# Antibody mutations at the surface of an HPr protein

The target is an HPr family phosphocarrier protein from uncultured Blautia sp.

Target sequence: MISKHIKFNSVEEITEFVNMMSRQGYNADLSRGSFIVDAKSILGVIALGLGQIIRMDIYLDKQATAYDVEQTFTKYYA

Starting antibody Fv, numbered sequentially along each chain: VH: QVQLQQPGAELVKPGASVKMSCKASGYTFTDYWITWVKQRPGQGLEWIGDIYPETGDTNYNEKFKSKATLTVDTSSSTAYMQLRSLTSEDSAVYYCARKGEPGTLSGHAYAYWGQGTSVTVSS VL: DIVLTQSPVSLAVSLGQRATISCRASESLLISGHDQLYWYQQKPGQAPKLLIYRASNLESGIPARFSGSGSRTDFTLTIHPVEADDVATYYCQQNMLMSVTFGGGTKLEIK

The predicted pose of the binder on its target:
């Protein structure tokens, strides 16, 4: 399991992120405090807000390595 | 050992305010959200809100936005909740809590709880 | 807000028998392949104690006679065999979609 802080600066970044995440075989959630949303849910991710420090938790499957996941999502790292 | 220490009881008058503490130890205070929960006698649990000590960022249950104010003092590793305009409806036990470790399957569970502060509002 | 409805409100179970507590959510709690449903035990005068996380995972230090099952909207906490130490109130809880809510609680007594 991978846990990283991320941040979105625009709705376009959120849309790009959700589209990329939705193509992955593994699952992920995003959280801000007590609130948890599916990283594959556009409405959920928008609800967390722009400019916020968000925790991304990725549940690796047997096909994905930590290195490959980090390369895919490093542009969103806060 | 992660610990959240709360005072046991507060007796207050209607219309007044009370500020209660949650002193954290055994972990890096600024790295974790602190959550507050209300429980009236013989009743269930209600989420009030949470605060991120590093930034002071908060989330509130809409029901409690006009009642509660969450703050922190990072130099003493202490979170605070102030309740204002107290009425008998505010008589309850108030807990602070913290989630489990990020990046674990229990990381979204409320794994650590204070012992609770019993607030009694009486004339 | 997501409503969690627990049943029964209270139950009495003989020592050594099975206790079954239900929690029903008004919406699916499945996020990222995991149900965001948590079970807590609360004894009088004490803080809640985490029993089960993500519907079916037993928290470290909790006896194996506690188990959780179910998915999406229908969840069950099972205690088998029931022991005297299990007299408590049990709560389910969810924390998804900008919402944190608890069930109304189920009080377990020994018959």
């Amino acid at each position: 399991m991978i846990s990283k802080h991320i941040k979105f600066n625009s709705v376009e970044e959120i849309t790009e992120f959700v589209n990329m995440m939705s193509r992955q075989g593994y699952n992920a959630d995003l959280s801000r405090g007590s609130f948890i949303v599916d990283a594959k849910s556009i409405l959920g991710v928008i609800a967390l807000g722009l400019g916020q420090i968000i925790r991304m938790d990725i549940y690796l499957d047997k096909q994905a390595t930590a290195y490959d996941v980090e390369q895919t999502f490093t542009k969103y790292y806060a | 050992q992660v610990q959240l220490q709360q005072p046991g009881a507060e007796l207050v008058k209607p219309g007044a305010s009370v500020k209660m503490s949650c002193k954290a130890s055994g972990y890096t205070f600024t790295d974790y959200w602190i959550t507050w929960v209300k429980q009236r006698p013989g009743q269930g649990l209600e989420w009030i809100g949470d605060i991120y000590p590093e930034t002071g960022d908060t989330n509130y249950n809409e029901k409690f936005k006009s009642k509660a104010t969450l703050t922190v003092d990072t130099s003493s590793s202490t979170a605070y909740m102030q309740l204002r305009s107290l009425t008998s409806e505010d008589s309850a036990v108030y807990y602070c809590a913290r989630k489990g470790e990020p990046g674990t399957l229990s990381g979204h569970a409320y794994a650590y709880w204070g012992q609770g502060t019993s607030v009694t509002v009486s004339s | 807000d997501i409503v969690l409805t627990q049943s029964p409100v209270s139950l009495a179970v003989s020592l050594g028998q099975r206790a079954t507590i239900s929690c029903r959510a008004s919406e699916s709690l499945l996020i990222s392949g995991h149900d965001q449903l948590y079970w807590y035990q609360q004894k009088p005068g004490q803080a809640p104690k985490l029993l089960i996380y993500r519907a079916s995972n037993l928290e470290s230090g909790i006896p194996a006679r506690f188990s959780g099952s179910g998915s999406r909207t229908d969840f069950t906490l099972t205690i088998h065999p029931v022991e005297a130490d299990d007299v408590a109130t049990y709560y389910c809880q969810q924390n998804m979609l900008m919402s944190v809510t608890f069930g109304g609680g189920t009080k377990l007594e020994i018959k």

All structures and binding effects described here are computed, not measured.

## CDR-H2 and the light-chain loops

Q: What happens on changing heavy-chain aspartate 50 to tyrosine?

A: This is predicted to diminish binding greatly, so the starting antibody remains the best design so far. Asp50 lies against target Gly33 and hydrogen-bonds to the backbone and side chain of target Ser34. The mutant cannot be placed reliably; a bulky, neutral ring probably suits this polar site poorly.

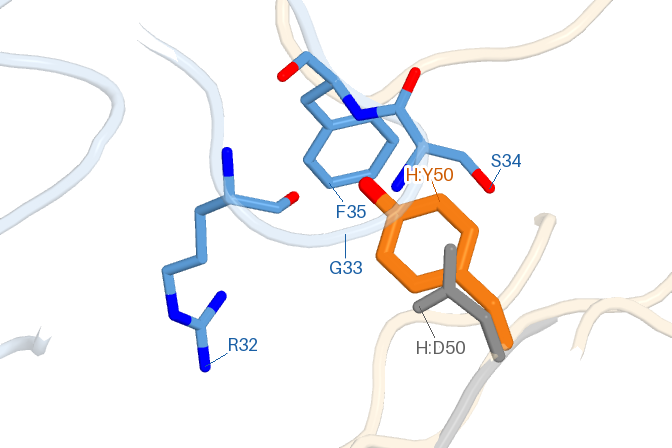
Heavy-chain aspartate 50 to tyrosine, overlaid on the earlier pose near target Arg32 to Phe35, with the old side chain gray, the new orange and the target blue. Dashes in these pictures mark polar contacts in a single prediction; the text follows the consensus of the predictions, so the two can differ.

Q: What about light-chain glycine 33 to alanine?

A: Predicted binding is about unchanged, and glycine stays. Both residues only graze target Asn27, so the added methyl group has little to engage.

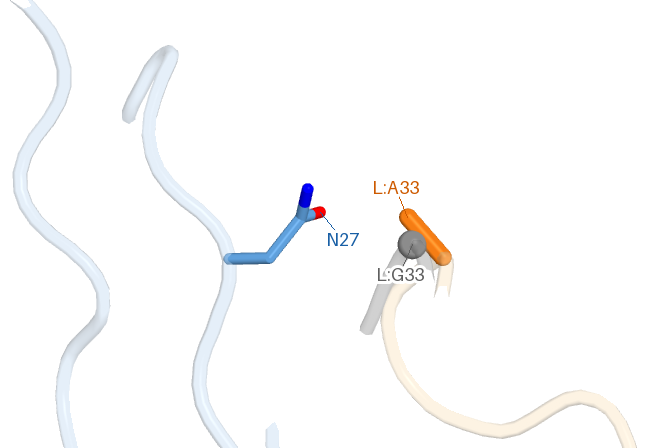
Light-chain glycine 33 to alanine, beside target Asn27.

Q: How does a mutant fare with heavy-chain asparagine 59 to aspartate, heavy-chain histidine 108 to lysine and light-chain methionine 98 to glycine?

A: It is expected to be a far weaker binder and is discarded. Asn59 hydrogen-bonds to target Arg32, His108 to target Asp29, Arg55 and Asp57, and Met98 rests against target Phe35 and Ala47. With all these disturbed and no dependable pose, blame cannot be assigned.

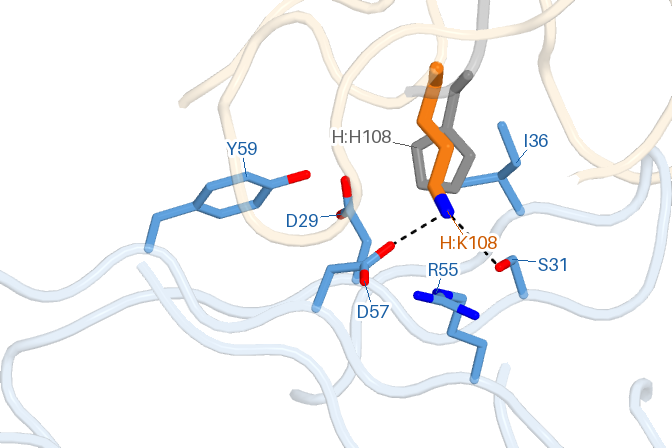
Heavy-chain histidine 108 to lysine, among target Asp29, Ser31, Ile36, Arg55, Asp57 and Tyr59.

Q: Does light-chain leucine 97 to isoleucine matter?

A: The mutant comes out level in the prediction and is not kept. Both residues hydrogen-bond to target Ile36 backbone to backbone, which needs no particular side chain. Isoleucine also touches target Val37, but light-chain Ser32 loses packing against target Asn27 and Ala28.

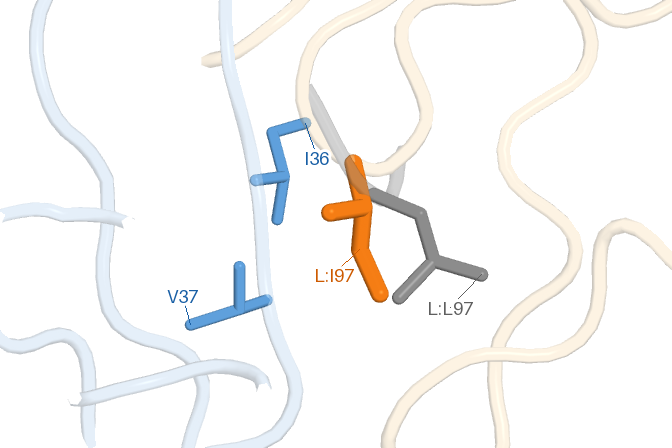
Light-chain leucine 97 to isoleucine, with target Ile36 and Val37.

Q: What follows from heavy-chain aspartate 50 to glutamine?

A: The mutant is predicted to bind much more weakly, and Asp50 stays. Glutamine can form hydrogen bonds, yet no trustworthy pose emerges. Its extra length or missing charge may disrupt the hold on target Ser34.

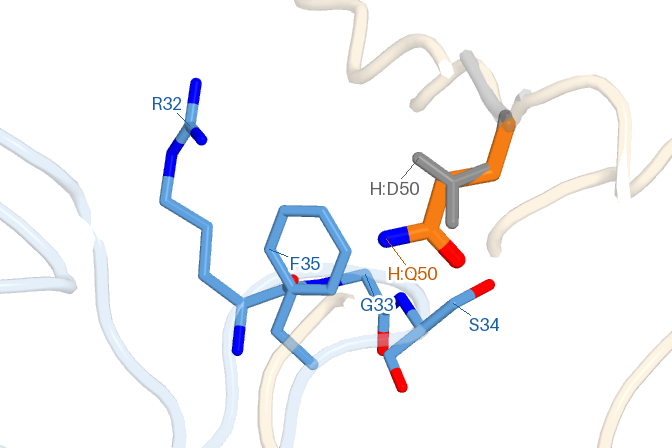
Heavy-chain aspartate 50 to glutamine, overlaid on the earlier pose near target Arg32 to Phe35.

Q: What if heavy-chain aspartate 50 goes to glutamate, heavy-chain threonine 104 to serine and light-chain isoleucine 31 to threonine?

A: Binding is expected to stay much the same, and none is adopted. Glu50 preserves the hydrogen bonds to target Ser34, suggesting that charge matters more than length. Position 104 still skims target Met1. The smaller Thr31 keeps contact with target Asp38 but loses Ile36 and Val37.

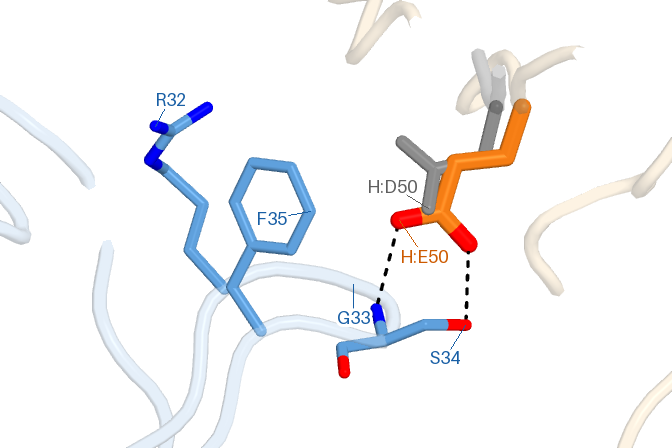
Heavy-chain aspartate 50 to glutamate, near target Arg32 to Phe35.

## CDR-H3 and the neighbouring loops

Q: What is the effect of heavy-chain tyrosine 110 to asparagine?

A: It is predicted to boost binding, and this becomes the best design so far. Tyr110 hydrogen-bonds to target Ser34, whereas Asn110 makes no lasting target contact. Heavy-chain Lys99 shifts its hydrogen bond from the target's Gly33 backbone to Ser34, and heavy-chain Thr58 gains a backbone bond to target Arg32. Removing the ring may let these neighbours settle more favorably.

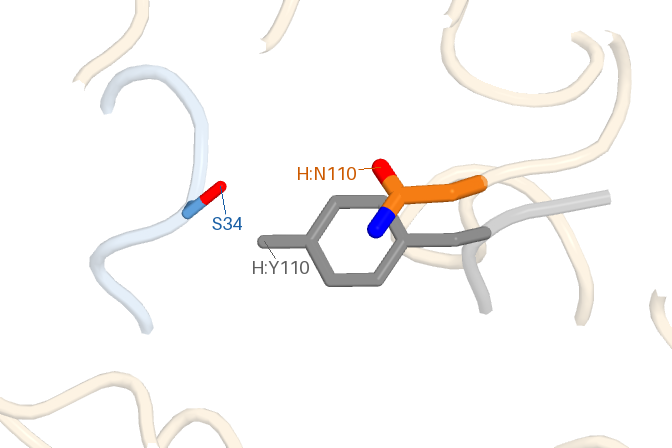
Heavy-chain tyrosine 110 to asparagine, beside target Ser34.

Q: How about heavy-chain threonine 104 to glutamate, light-chain serine 32 to arginine and light-chain methionine 98 to leucine?

A: This mutant comes out far behind in the prediction and is dropped. Arg32 of the light chain forms a salt bridge with target Asp38 but gives up serine's hydrogen bonds to target Ala28 and Asp29. Leu98 keeps target Phe35 and loses Ala47, while position 104 still only brushes target Met1. A new salt bridge does not guarantee a net gain.

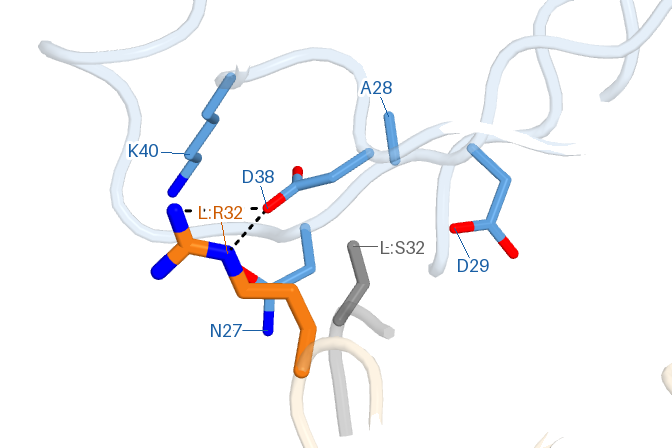
Light-chain serine 32 to arginine, with target Asn27, Ala28, Asp29, Asp38 and Lys40.

Q: What does heavy-chain aspartate 50 to asparagine do?

A: A far weaker binder is expected, so Asp50 remains. Asparagine is nearly the same shape but neutral, and no reliable pose survives. Since only glutamate has been tolerated in aspartate's place, a carboxylate appears necessary for accepting target Ser34's hydrogen bonds.

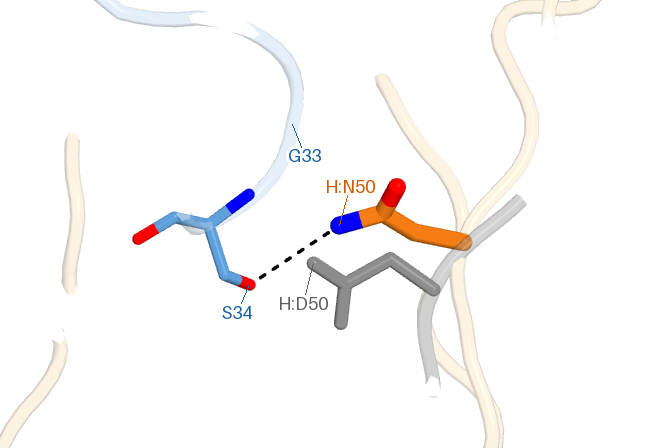
Heavy-chain aspartate 50 to asparagine, near target Gly33 and Ser34.

Q: What comes of heavy-chain glutamate 54 to tyrosine with light-chain methionine 98 to lysine?

A: The mutant is predicted to bind more tightly and becomes the best design so far. Glu54 has no stable target contact, while Tyr54 lays its ring against the hydrophobic target Ile53. Lys98 largely relinquishes methionine's contacts with target Phe35 and Ala47, but light-chain Leu97 now reaches Ala47. The tyrosine plausibly helps, though neither mutation is tested alone.

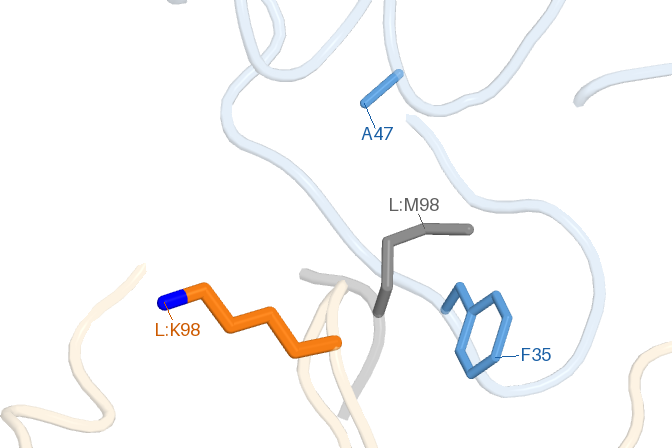
Light-chain methionine 98 to lysine, with target Phe35 and Ala47.

Q: What about heavy-chain lysine 99 to methionine, heavy-chain asparagine 110 to tyrosine and light-chain histidine 34 to asparagine?

A: The prediction is about even, so the best design so far stands. Met99 cannot make lysine's hydrogen bond to target Ser34 and lies against Gly33 instead, while Tyr110 takes over the bond. Asn34 loses most of histidine's contact with target Tyr59. Gains and losses may be cancelling.

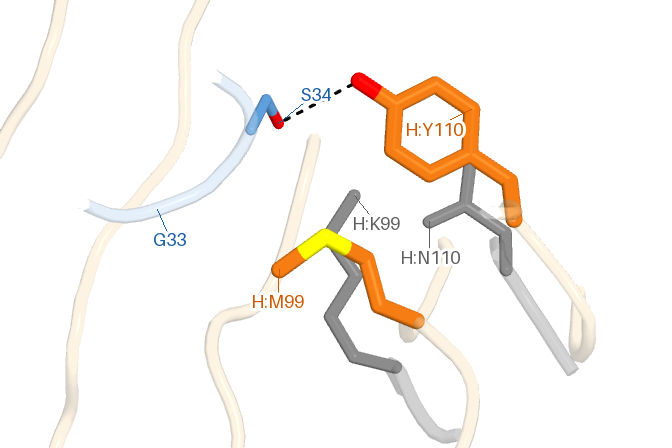
Heavy-chain lysine 99 to methionine and asparagine 110 to tyrosine, near target Gly33 and Ser34.

Q: And heavy-chain threonine 55 to aspartate with heavy-chain asparagine 110 to tyrosine?

A: Together they are predicted to diminish binding sharply, and neither is kept. Thr55 sits against target Ile53, which the charged Asp55 hardly reaches. Tyr110 bonds to target Ser34, while heavy-chain Lys99 and light-chain Asn95 lose their bonds to it. Either mutation could be responsible.

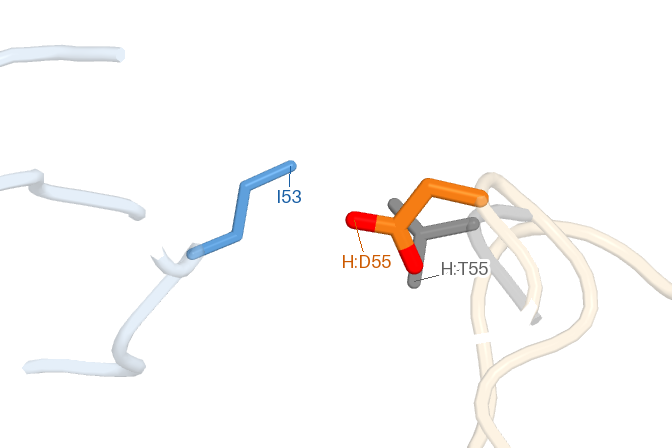
Heavy-chain threonine 55 to aspartate, beside target Ile53.

## The light-chain loops and the heavy-chain contacts across from them

Q: What results from heavy-chain proline 102 to valine, light-chain leucine 97 to phenylalanine and light-chain serine 99 to glycine?

A: Little change in binding is predicted, and the mutant is set aside. Val102 meets target Arg55 as proline does. Phe97 retains the backbone bond to target Ile36 and the contact with Val37, but loses Ala47. Light-chain position 99 stays at the fringe of target Phe35. These positions appear fairly tolerant.

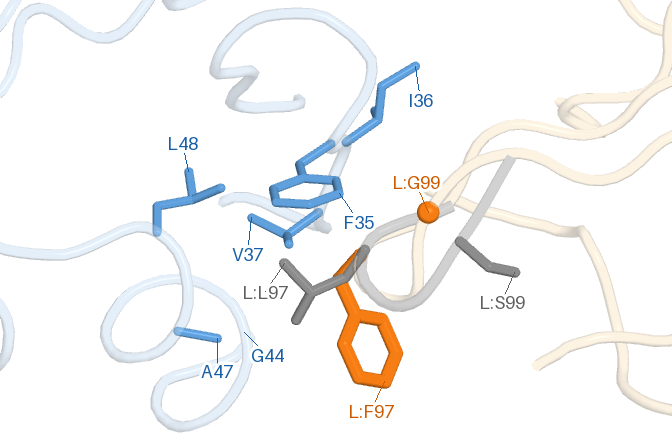
Light-chain leucine 97 to phenylalanine and serine 99 to glycine, near target Phe35, Ile36, Val37, Gly44, Ala47 and Leu48.

Q: How does heavy-chain tryptophan 33 to glutamate fare with light-chain histidine 34 to isoleucine?

A: The pair comes out far behind in the prediction and is rejected. Trp33 covers target Arg32 and Gly33, and His34 leans on target Tyr59. The mutant has no credible pose. Losing tryptophan's broad surface may be costly, but both rings disappear together.

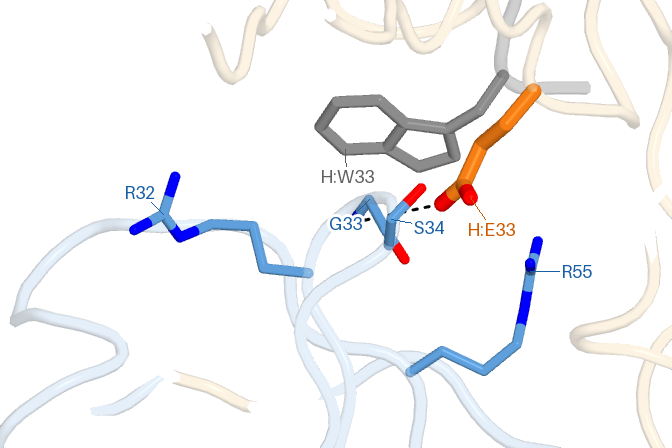
Heavy-chain tryptophan 33 to glutamate, with target Arg32, Gly33, Ser34 and Arg55.

Q: What if the light chain changes aspartate 35 to asparagine, glutamine 36 to valine and methionine 96 to arginine?

A: Weaker binding is predicted, and none carries forward. Position 35 makes no lasting contact either way. Val36 loses most of glutamine's contact with target Ile36, which Arg96 only grazes. Heavy-chain Tyr54 also leaves target Ile53, and light-chain Leu97 leaves target Ala47, so the cost may be spread out.

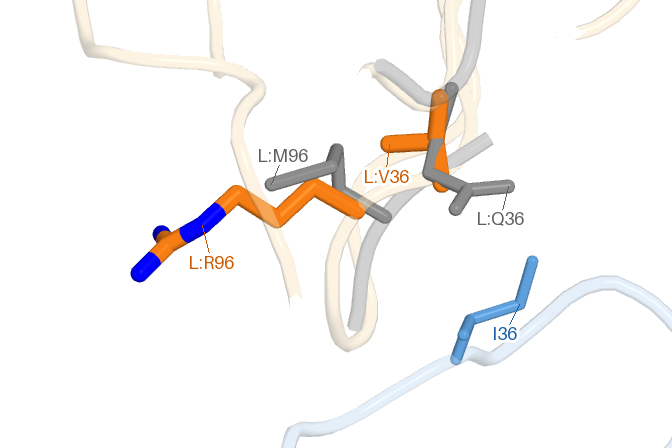
Light-chain methionine 96 to arginine and glutamine 36 to valine, around target Ile36.

Q: What does light-chain histidine 34 to asparagine do alone?

A: The mutant is expected to be a weaker binder, so His34 stays. Asparagine scarcely reaches target Tyr59, which probably prefers the histidine ring. This hints that Met99 and Tyr110 in the heavy chain offset a penalty when they accompanied this mutation earlier.

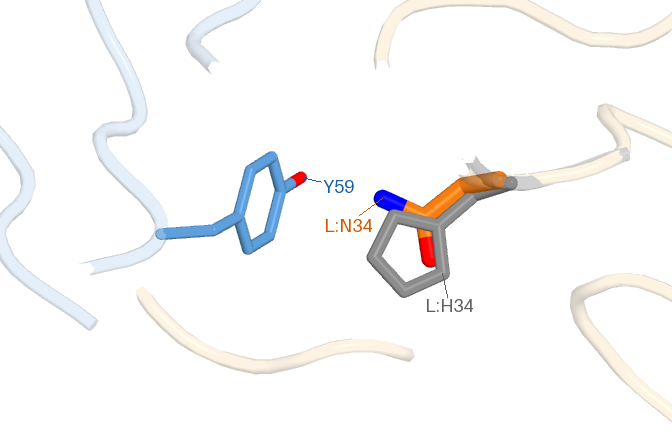
Light-chain histidine 34 to asparagine, beside target Tyr59.

## CDR-H3 and CDR-L3 at target Ser34 and Ile36

Q: What about heavy-chain asparagine 110 to tyrosine by itself?

A: It is predicted to diminish binding greatly and is not kept. Tyr110 bonds to target Ser34, heavy-chain Lys99 switches to the target's Gly33 backbone, and light-chain Asn95 loses its hold on Ser34. Lys99 and Tyr110 seem to compete. That alone could explain the earlier loss alongside heavy-chain Asp55.

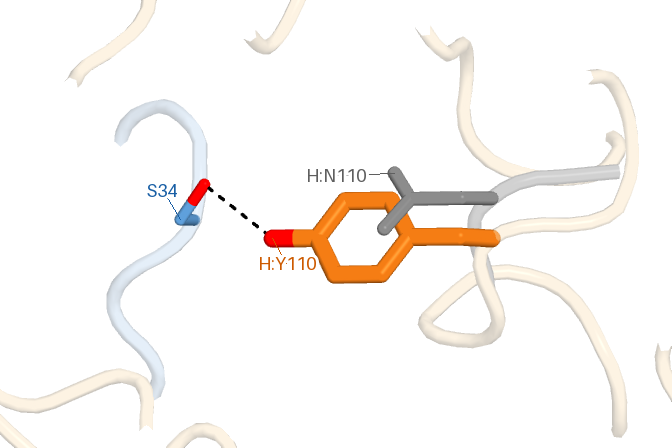
Heavy-chain asparagine 110 to tyrosine, beside target Ser34.

Q: What happens with heavy-chain lysine 99 to methionine, heavy-chain asparagine 110 to tyrosine and light-chain methionine 96 to asparagine?

A: This mutant comes out ahead in the prediction and is adopted. Met99 rests against target Gly33, apparently leaving Ser34 to Tyr110 without competition. Where Met96 only brushes the target, Asn96 forms a backbone-to-backbone hydrogen bond with target Ile36. Heavy-chain His108 also gains a bond to target Ser31. The credit belongs to the combination.

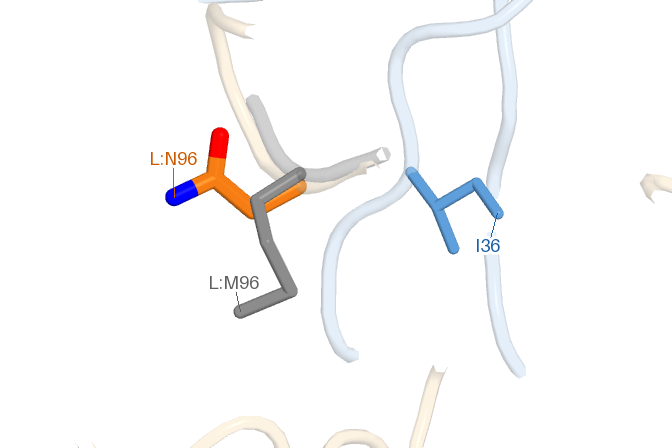
Light-chain methionine 96 to asparagine, beside target Ile36.

## What this target wants from a binder

That last mutant is the best overall, predicted to bind far more tightly than the start. It carries heavy-chain Tyr54 and Met99 and light-chain Asn96 and Lys98, with heavy-chain Tyr110 restored.

Final sequence: VH: QVQLQQPGAELVKPGASVKMSCKASGYTFTDYWITWVKQRPGQGLEWIGDIYPYTGDTNYNEKFKSKATLTVDTSSSTAYMQLRSLTSEDSAVYYCARMGEPGTLSGHAYAYWGQGTSVTVSS VL: DIVLTQSPVSLAVSLGQRATISCRASESLLISGHDQLYWYQQKPGQAPKLLIYRASNLESGIPARFSGSGSRTDFTLTIHPVEADDVATYYCQQNNLKSVTFGGGTKLEIK

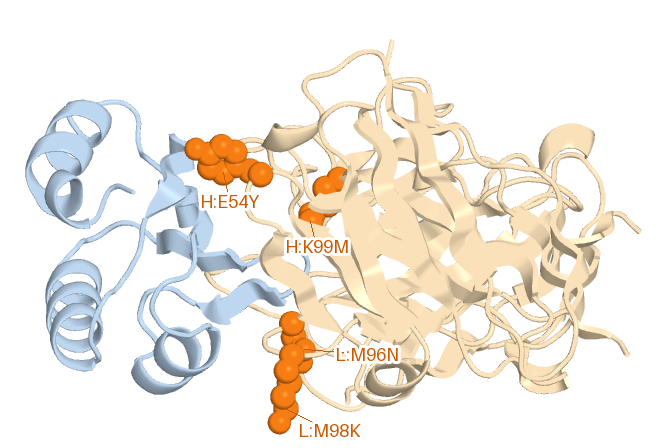
The final complex, with the target pale blue, the antibody pale orange and side chains that differ from the start as orange spheres.

The predictions favor an interface centered on target Arg32 to Ile36. Target Ser34 wants a carboxylate at heavy-chain 50, plus a partner from CDR-H3: either Lys99 paired with Asn110, or Tyr110 paired with Met99. Heavy-chain Trp33, Asp57 and Asn59 surround target Arg32 with a ring, a salt bridge and hydrogen bonds, while heavy-chain His108 bonds to target Ser31 and Arg55, although none of these is tested alone.

Light-chain 96 and 97 hold target Ile36 through their backbones, and 97 accepts several hydrophobic side chains. At the edges, the favored designs set light-chain His34 against target Tyr59, and uncharged heavy-chain Tyr54 and Thr55 against target Ile53.

The predictions argue against a neutral residue at heavy-chain 50, against pairing heavy-chain Lys99 with Tyr110, and against replacing the ring of light-chain His34 with asparagine.